# Minibinder mutations against a DUF3788 family protein

The starting design was a helical minibinder of 90 residues that rested mainly by its second and third helices on the target, a DUF3788 family protein from Eubacteriales. Nothing here was measured: all structures and outcomes were computed predictions.

Target sequence (possibly one domain of the protein): MSTDACQNVESAEENEVLRAWKLHMEQVKNQPENLNAELLWQVLCELQKIPFYTVKGIQFTYSIRGYEMFVDRKEKSITQATVLLSAQRVLEKQNQGIAITGPKKIGTFGASYLYPIFRQIGLISVE

Starting binder: SEDEELRKRGYSPFLRMIIYHVKKAKSQVGAYLSGKSKWSEADVEQAIEEAKLLVMLAKKRLAKVKKEEERRQLTKHIAIAKGLIALLEQ

Co-folded model of the target and the binder:
């Protein structure tokens, strides 16, 4: 799959990647060590160019090229490794009963942008 | 491309990610140490942190993976990443 040509899935139809992700999230909530890094990255590819908003309300989009995420308001990319670490921390903390209430609870490079993305894909529980 | 050749050789997506970032880090550190690239102290610190992250993730995968070739490649790239950290911390 080309990172610049990722399928634009705005329709009401759920594609296979998003369906697999929803099932995966149900399974991994109790076993965060089993997070599927490839599936996570595929989900993020599906959401390229879709507008997101920081907690301060600043709009942004991102694109993915290879193993790097490029946020349109940021010069330096967020590596896939950093995204994976961030996701693992979120799941681990939530499994321990710690609410992820903002980017500070993620604490990695690019957390301000990863926070709303992780909320959109269900990694961060909105309770 | 190199990533496509690795995919054809049966390398997992995780291994390909590790190889990509370690090779990129090696090239970037090389350019910095030779004076071809100028880095701030913050850039050096971030490069160290990213290399440490790659070591941690690769070690975690190494503990679970059974395929001999993947184990060999993870071990190799862990060593490279550790070497980059050492060079940057001098």
């Amino acid at each position: 799959m080309s990172t610049d040509a990722c399928q634009n899935v705005e329709s009401a139809e759920e594609n296979e990647v998003l369906r697999a992700w929803k099932l995966h999230m149900e399974q991994v909530k109790n076993q965060p060590e089993n997070l599927n890094a490839e599936l996570l990255w595929q989900v993020l590819c599906e959401l390229q160019k879709i507008p997101f908003y920081t907690v301060k309300g600043i709009q942004f989009t991102y694109s993915i090229r290879g193993y790097e995420m490029f946020v349109d308001r940021k010069e330096k990319s967020i590596t896939q490794a950093t995204v994976l670490l961030s996701a693992q921390r979120v799941l681990e903390k939530q499994n321990q009963g710690i609410a992820i209430t903002g980017p500070k609870k993620i604490g990695t490079f690019g957390a301000s942008y990863l926070y709303p993305i992780f909320r959109q894909i269900g990694l961060i529980s909105v309770e | 491309s190199e990533d496509e050749e690795l995919r054809k050789r049966g390398y997992s997506p995780f291994l390909r990610m590790i190889i990509y970032h370690v090779k990129k880090a090696k090239s970037q550190v090389g350019a910095y140490l030779s004076g071809k690239s100028k880095w701030s102290e913050a850039d050096v610190e971030q490069a160290i942190e990213e290399a440490k992250l790659l070591v941690m993730l690769a070690k975690k995968r190494l503990a679970k993976v059974k395929k001999e070739e993947e184990r060999r490649q993870l071990t190799k790239h862990i060593a490279i990443a550790k070497g980059l950290i050492a060079l940057l911390e001098q």

Target residues are always labelled as such; all others belong to the binder. Asp3, Met17, Tyr20 and His21 gathered around target Tyr67, while Tyr20 and Lys24 made polar contacts with target Glu68. On helix 3, Asp43 and Gln46 engaged target Lys76, and Leu53 and Leu57 covered a nonpolar patch formed by target Ala81, Leu84 and Leu85. Each mutant was made from and compared with the best design so far, called the template.

1. p.Arg16Glu was predicted to be harmful. On helix 2, Arg16 had only grazed target Tyr67, whereas glutamate hydrogen-bonded to it. However, Asp3 lost its own hydrogen bond and packing with that tyrosine, suggesting that the new carboxylate displaced a more useful partner.

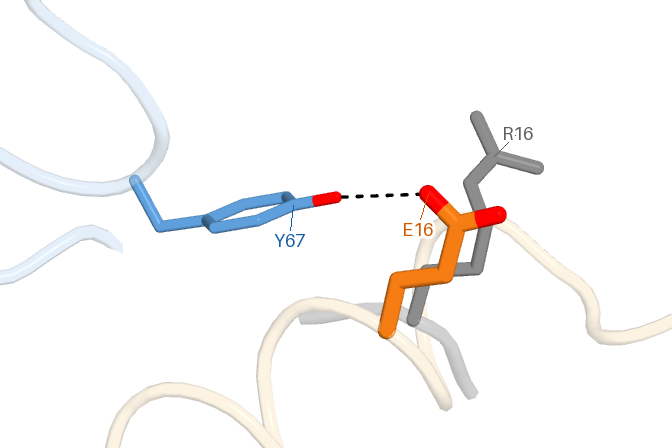
Close-up of p.Arg16Glu beside target Tyr67, with the old side chain gray, the new one orange and target residues blue. These views use one predicted model apiece and draw its polar contacts as dashes; the text follows the consensus of the predictions, so the two can differ.

2. p.Pro13Asp with p.Leu54Tyr gave a predicted loss. Position 13 on helix 2 still lay against target Glu38, and Tyr54 on helix 3 packed against target Ala81, which leucine had scarcely reached. Placing an acid beside an acid may have outweighed the added packing, but neither mutation was tested alone.

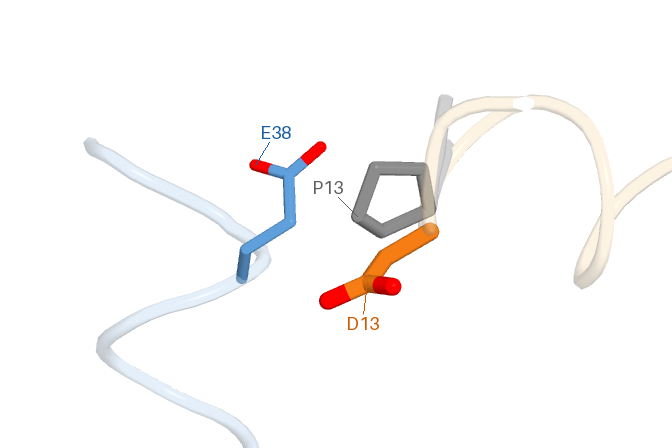
The p.Pro13Asp mutation with target Glu38.

3. p.Gln28Met was predicted to be harmless but no improvement, so the template stayed. Neither the polar amide nor the nonpolar methionine kept contact with the target from this helix 2 position, consistent with the lack of effect.

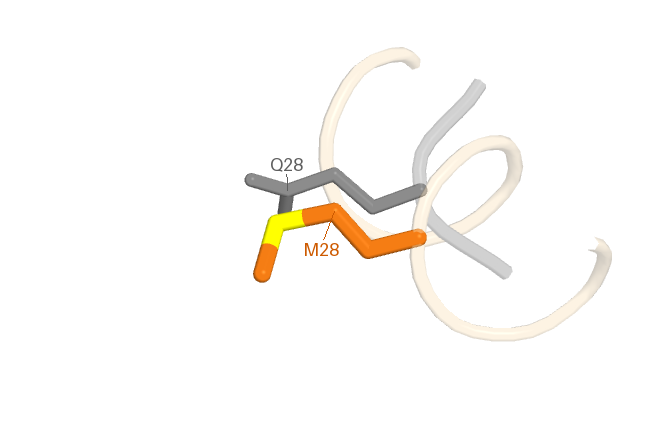
The p.Gln28Met mutation, with no target residue close enough to draw.

4. p.His21Asn with p.Lys26Ala was predicted to diminish binding greatly. His21 had hydrogen-bonded to the backbone of target Tyr67 and rested against target Tyr67 and Thr79; Lys26, also on helix 2, had no lasting target contact. The mutant could not be placed reliably on the target, leaving the responsibility of each mutation unclear.

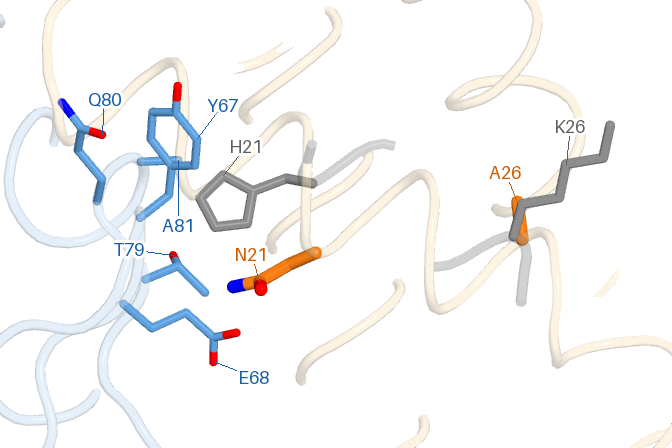
The p.His21Asn and p.Lys26Ala mutations laid onto the template's pose, with target Tyr67, Glu68, Thr79, Gln80 and Ala81.

5. p.His21Met with p.Glu50Ser produced a large predicted loss. Methionine could not reproduce the histidine's hydrogen bond to the target backbone, while serine, at a helix 3 site without a steady target partner, is a poorer helix former than glutamate. Either could have mattered, but no dependable complex emerged to distinguish them.

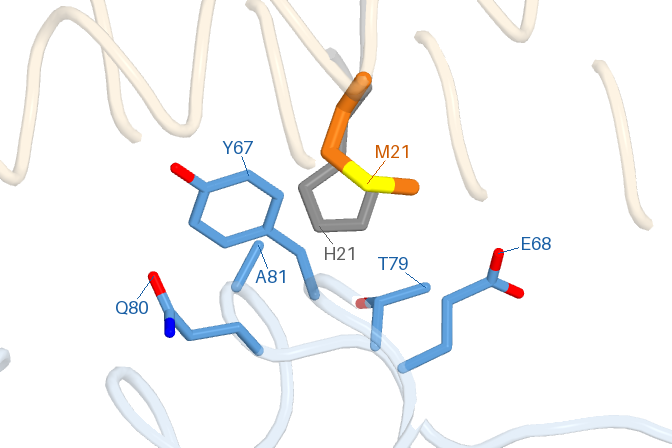
The p.His21Met mutation among target Tyr67, Glu68, Thr79, Gln80 and Ala81.

6. p.Pro13Leu with p.Lys64Asn was predicted to be very harmful. Pro13 had leaned on target Glu38, and Lys64 on helix 3 had hydrogen-bonded to the backbone of target Glu33. Asparagine may have lacked the reach, or leucine may have altered the start of helix 2; the mutant's placement was too uncertain to tell.

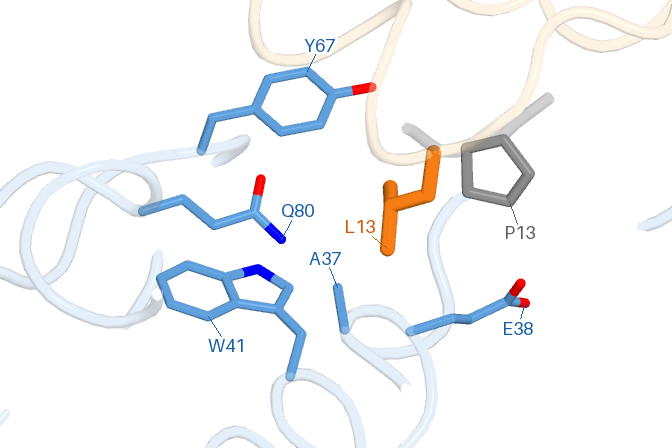
The p.Pro13Leu mutation near target Ala37, Glu38, Trp41, Tyr67 and Gln80.

7. p.His21Trp with p.Leu53Trp was predicted to diminish binding. Trp21 gave up the histidine's contacts for packing on target Ala81, while Trp53 on helix 3 kept target Leu85 and exchanged target Ala81 for Gln88. The binder shifted, perhaps to accommodate the bulky rings. Lys24 gained target Thr79 and Glu49 gained target Leu85 and Arg89, but the Asp43 salt bridge to target Lys76 disappeared, as did packing by Asp3 and Gln46.

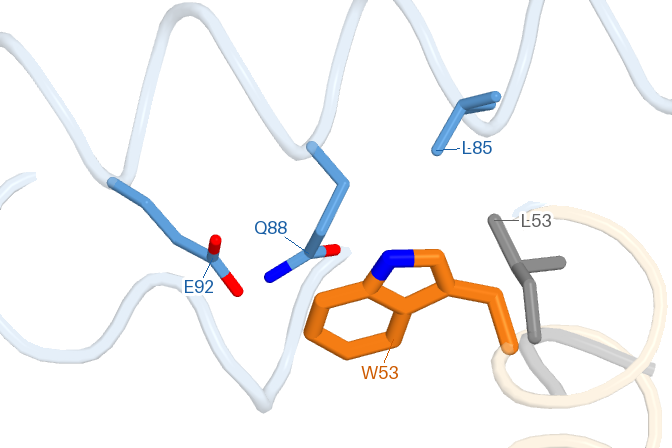
The p.Leu53Trp mutation with target Leu85, Gln88 and Glu92, the old binder laid onto the new pose.

8. p.Glu50Tyr with p.Lys60Gly brought a large predicted loss. On helix 3, Glu50 had no persistent partner, and Lys60 only brushed target Glu33, Gln88 and Glu92. These contacts did not explain why the mutant lacked a credible bound arrangement, although flexible glycine may have weakened the helix.

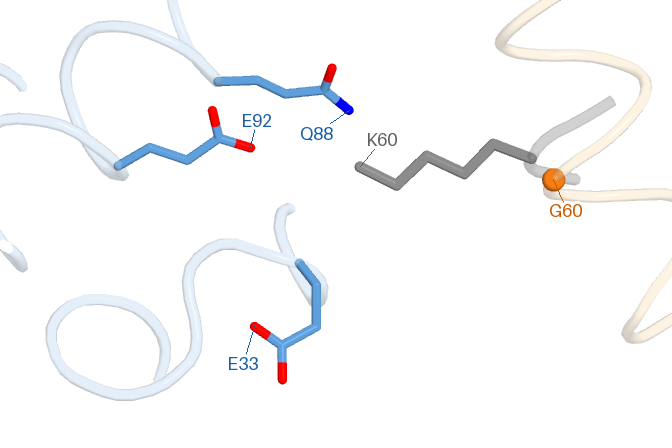
The p.Lys60Gly mutation laid onto the template's pose, near target Glu33, Gln88 and Glu92.

9. p.Ser37Glu with p.Glu41Lys was predicted to be helpful, and this mutant became the template. Neither loop position 37 nor helix 3 position 41 held contact with the target before or after. The rearranged charges may have suited the binder's own fold, but the contacts offered no explanation.

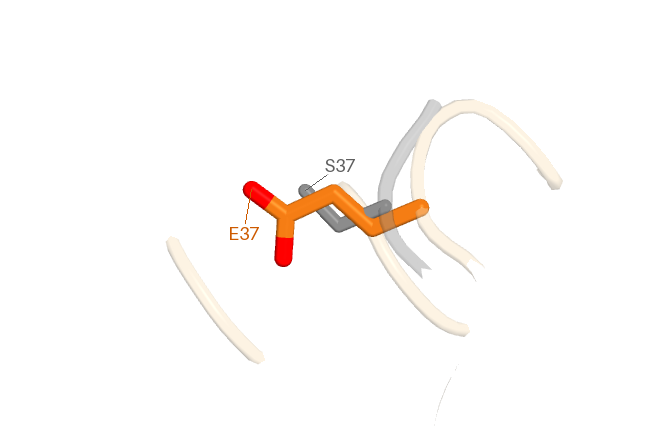
The p.Ser37Glu mutation, with no target residue within drawing range.

10. p.Asp43Ser with p.Leu57Thr was predicted to diminish binding sharply. Serine lost the salt bridge to target Lys76, and threonine only skimmed target Ala81, where leucine had packed. Glu50 took up a salt bridge with target Lys76, but Gln46 lost its hydrogen bond there and Leu53 left target Ala81. Both shorter side chains plausibly loosened helix 3, in unknown proportions.

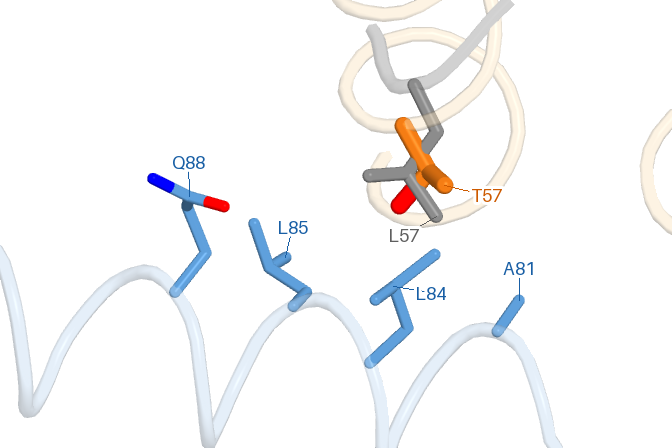
The p.Leu57Thr mutation facing target Ala81, Leu84, Leu85 and Gln88.

11. p.Glu4Leu with p.Arg7Pro was predicted to be severely harmful. Neither original residue had steadily touched the target, yet the mutant found no reliable position on it. Proline lacks the backbone hydrogen that a helix needs, so it may have disrupted helix 1, which carried Asp3.

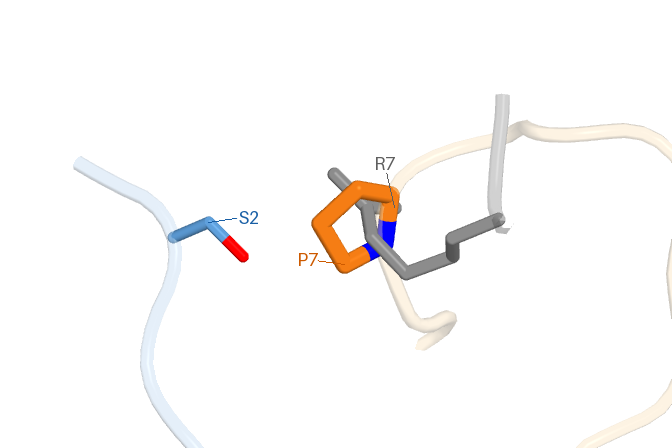
The p.Arg7Pro mutation laid onto the template's pose, near target Ser2.

12. p.Arg16Lys with p.Lys64Ile led to a large predicted loss. In this template Arg16 hydrogen-bonded to target Tyr67, whereas lysine only grazed target Ser2 and Tyr67. Isoleucine lost the hydrogen bond to the backbone of target Glu33, and Asp3 stopped packing against target Tyr67. Losing polar contacts on both helices probably contributed, even though position 16 kept its charge.

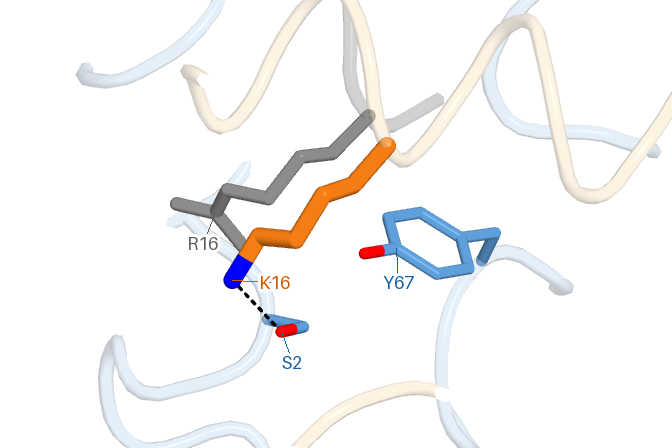
The p.Arg16Lys mutation with target Ser2 and Tyr67.

13. p.Leu6Asn with p.Glu89Arg was predicted to boost binding, and both mutations were carried forward. These sites, on helices 1 and 4, had no regular target contact in either form. Leu57 gained packing against target Leu85, so the benefit may have come indirectly from better seating on the nonpolar patch.

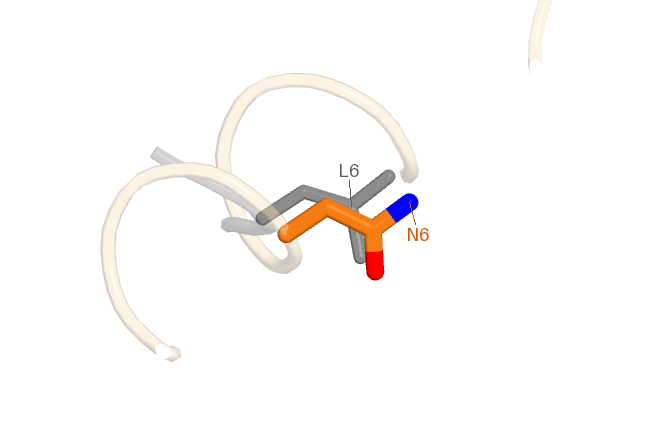
The p.Leu6Asn mutation, with no target residue near enough to show.

14. p.Phe14Tyr with p.Met17Leu was predicted to be very harmful. On helix 2, Phe14 had packed against target Leu84, and Met17 against target Tyr67, Gln80 and Ala81. Branched leucine may have fitted poorly where flexible methionine had, or the added hydroxyl may have been unwelcome; no trustworthy complex was available to decide.

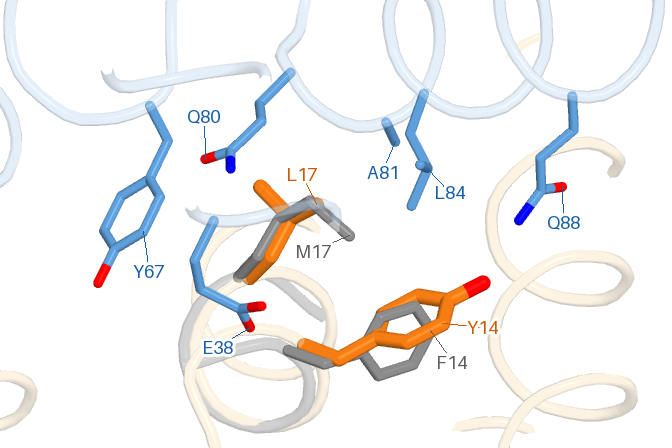
The p.Met17Leu and p.Phe14Tyr mutations laid onto the template's pose, with target Glu38, Tyr67, Gln80, Ala81 and Leu84.

15. p.His21Asn alone gave a large predicted gain and became the template. Asparagine exchanged the histidine's contacts at target Tyr67 and Thr79 for hydrogen bonds to target Gln80 and the backbone of target Ala81, against which it also packed. The binder shifted: Met17 reached target Ala37, Lys24 met target Thr79, and Gln46 hydrogen-bonded to target Thr82, while Pro13, Phe14 and Met17 gave up some earlier packing. The compact amide apparently allowed a better fit. Mutant 4 had contained the same mutation, so its loss probably reflected p.Lys26Ala or the earlier template.

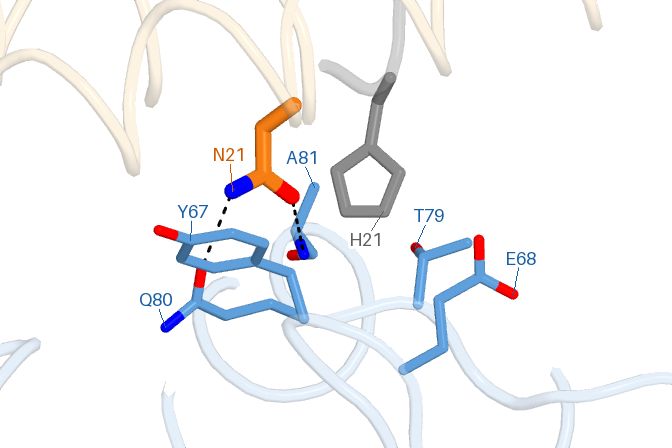
The p.His21Asn mutation among target Tyr67, Glu68, Thr79, Gln80 and Ala81.

16. p.Lys24Glu was predicted to be harmless, with no clear gain, and was not kept. Lys24 on helix 2 had formed a salt bridge with target Glu68 and rested on target Thr79; glutamate instead brought like charges together. Phe14 gained a backbone hydrogen bond to target Glu38, which may have compensated, or the salt bridge may have contributed little.

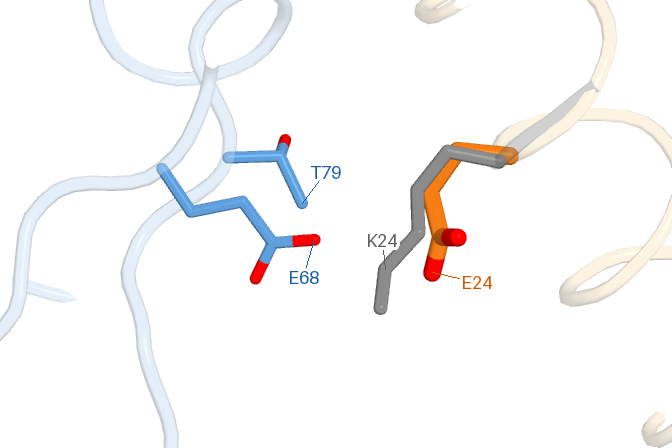
The p.Lys24Glu mutation beside target Glu68 and Thr79.

17. p.Glu4Asp with p.Phe14Leu left predicted binding about the same, and the template was retained. Either acid at position 4 only brushed target Thr3. Phe14 had packed against target Glu38; Leu14 made a backbone hydrogen bond to it, and Met17 supplied packing there. The aromatic ring therefore seemed dispensable in this pose.

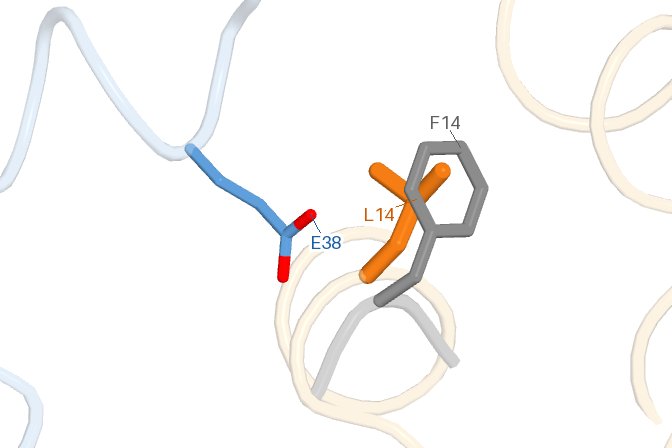
The p.Phe14Leu mutation with target Glu38.

18. p.Glu49Trp with p.Glu50Phe caused a large predicted loss. In this template, Glu49 formed a salt bridge with target Arg89 and lay against target Leu85, while Glu50 hydrogen-bonded to target Thr82 and packed against target Ala81, Thr82 and Leu85. The mutant had no convincing placement. Aromatic rings on this face of helix 3 probably sacrificed the polar contacts and crowded the surface.

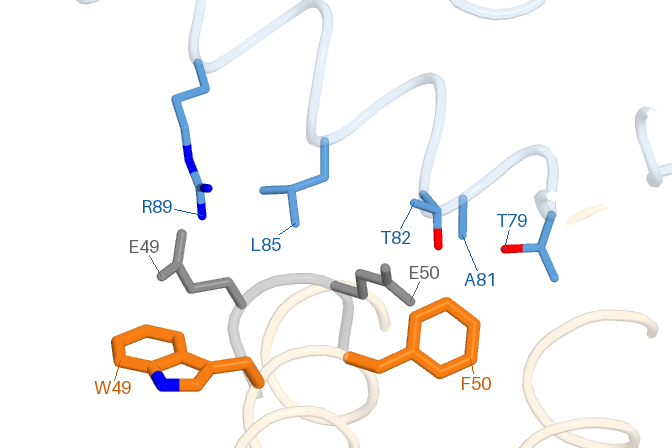
The p.Glu50Phe and p.Glu49Trp mutations with target Thr79, Ala81, Thr82, Leu85 and Arg89.

The best design overall was mutant 15, carrying p.Leu6Asn, p.His21Asn, p.Ser37Glu, p.Glu41Lys and p.Glu89Arg. It represented a large predicted gain over the start, and its interface was modelled with confidence.

Final binder: SEDEENRKRGYSPFLRMIIYNVKKAKSQVGAYLSGKEKWSKADVEQAIEEAKLLVMLAKKRLAKVKKEEERRQLTKHIAIAKGLIALLRQ

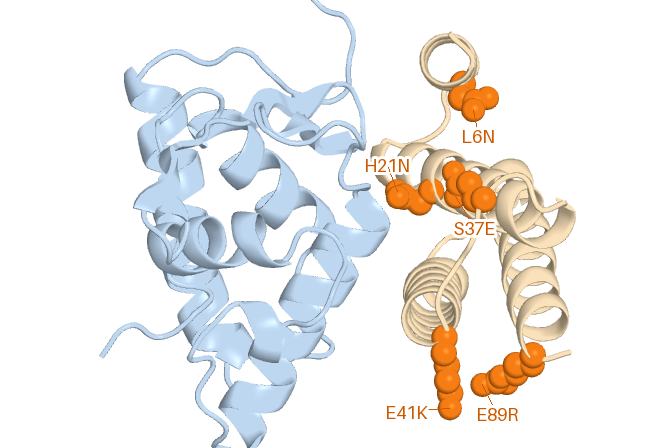
The whole final complex, with the target pale blue, the binder pale orange and side chains that differ from the start as orange spheres.

On helix 2, the predictions favored a small polar amide at position 21, hydrogen-bonding to target Gln80 and the backbone of target Ala81. Around it, flexible Met17 packed against target Ala37, Tyr67 and Gln80, aromatic Tyr20 engaged target Tyr67 and Glu68, and acidic Asp3 reached target Tyr67 from helix 1. Positions 14 and 24 were more tolerant, accepting leucine and glutamate respectively.

On helix 3, the favored design placed aliphatic Leu53 on target Leu84 and Leu85, flanked by long polar side chains: Gln46 for target Thr82, Thr108 and Phe109, Glu49 for target Arg89, Glu50 for target Thr82, and Lys60 for target Glu33 and Asn34. The predictions disfavored aromatic pairs at positions 21 and 53 or 49 and 50, shortening positions 43 and 57 together, and mutants that put proline or glycine within a helix. Those cautions came from paired mutations, so they applied most firmly to the combinations and templates tried.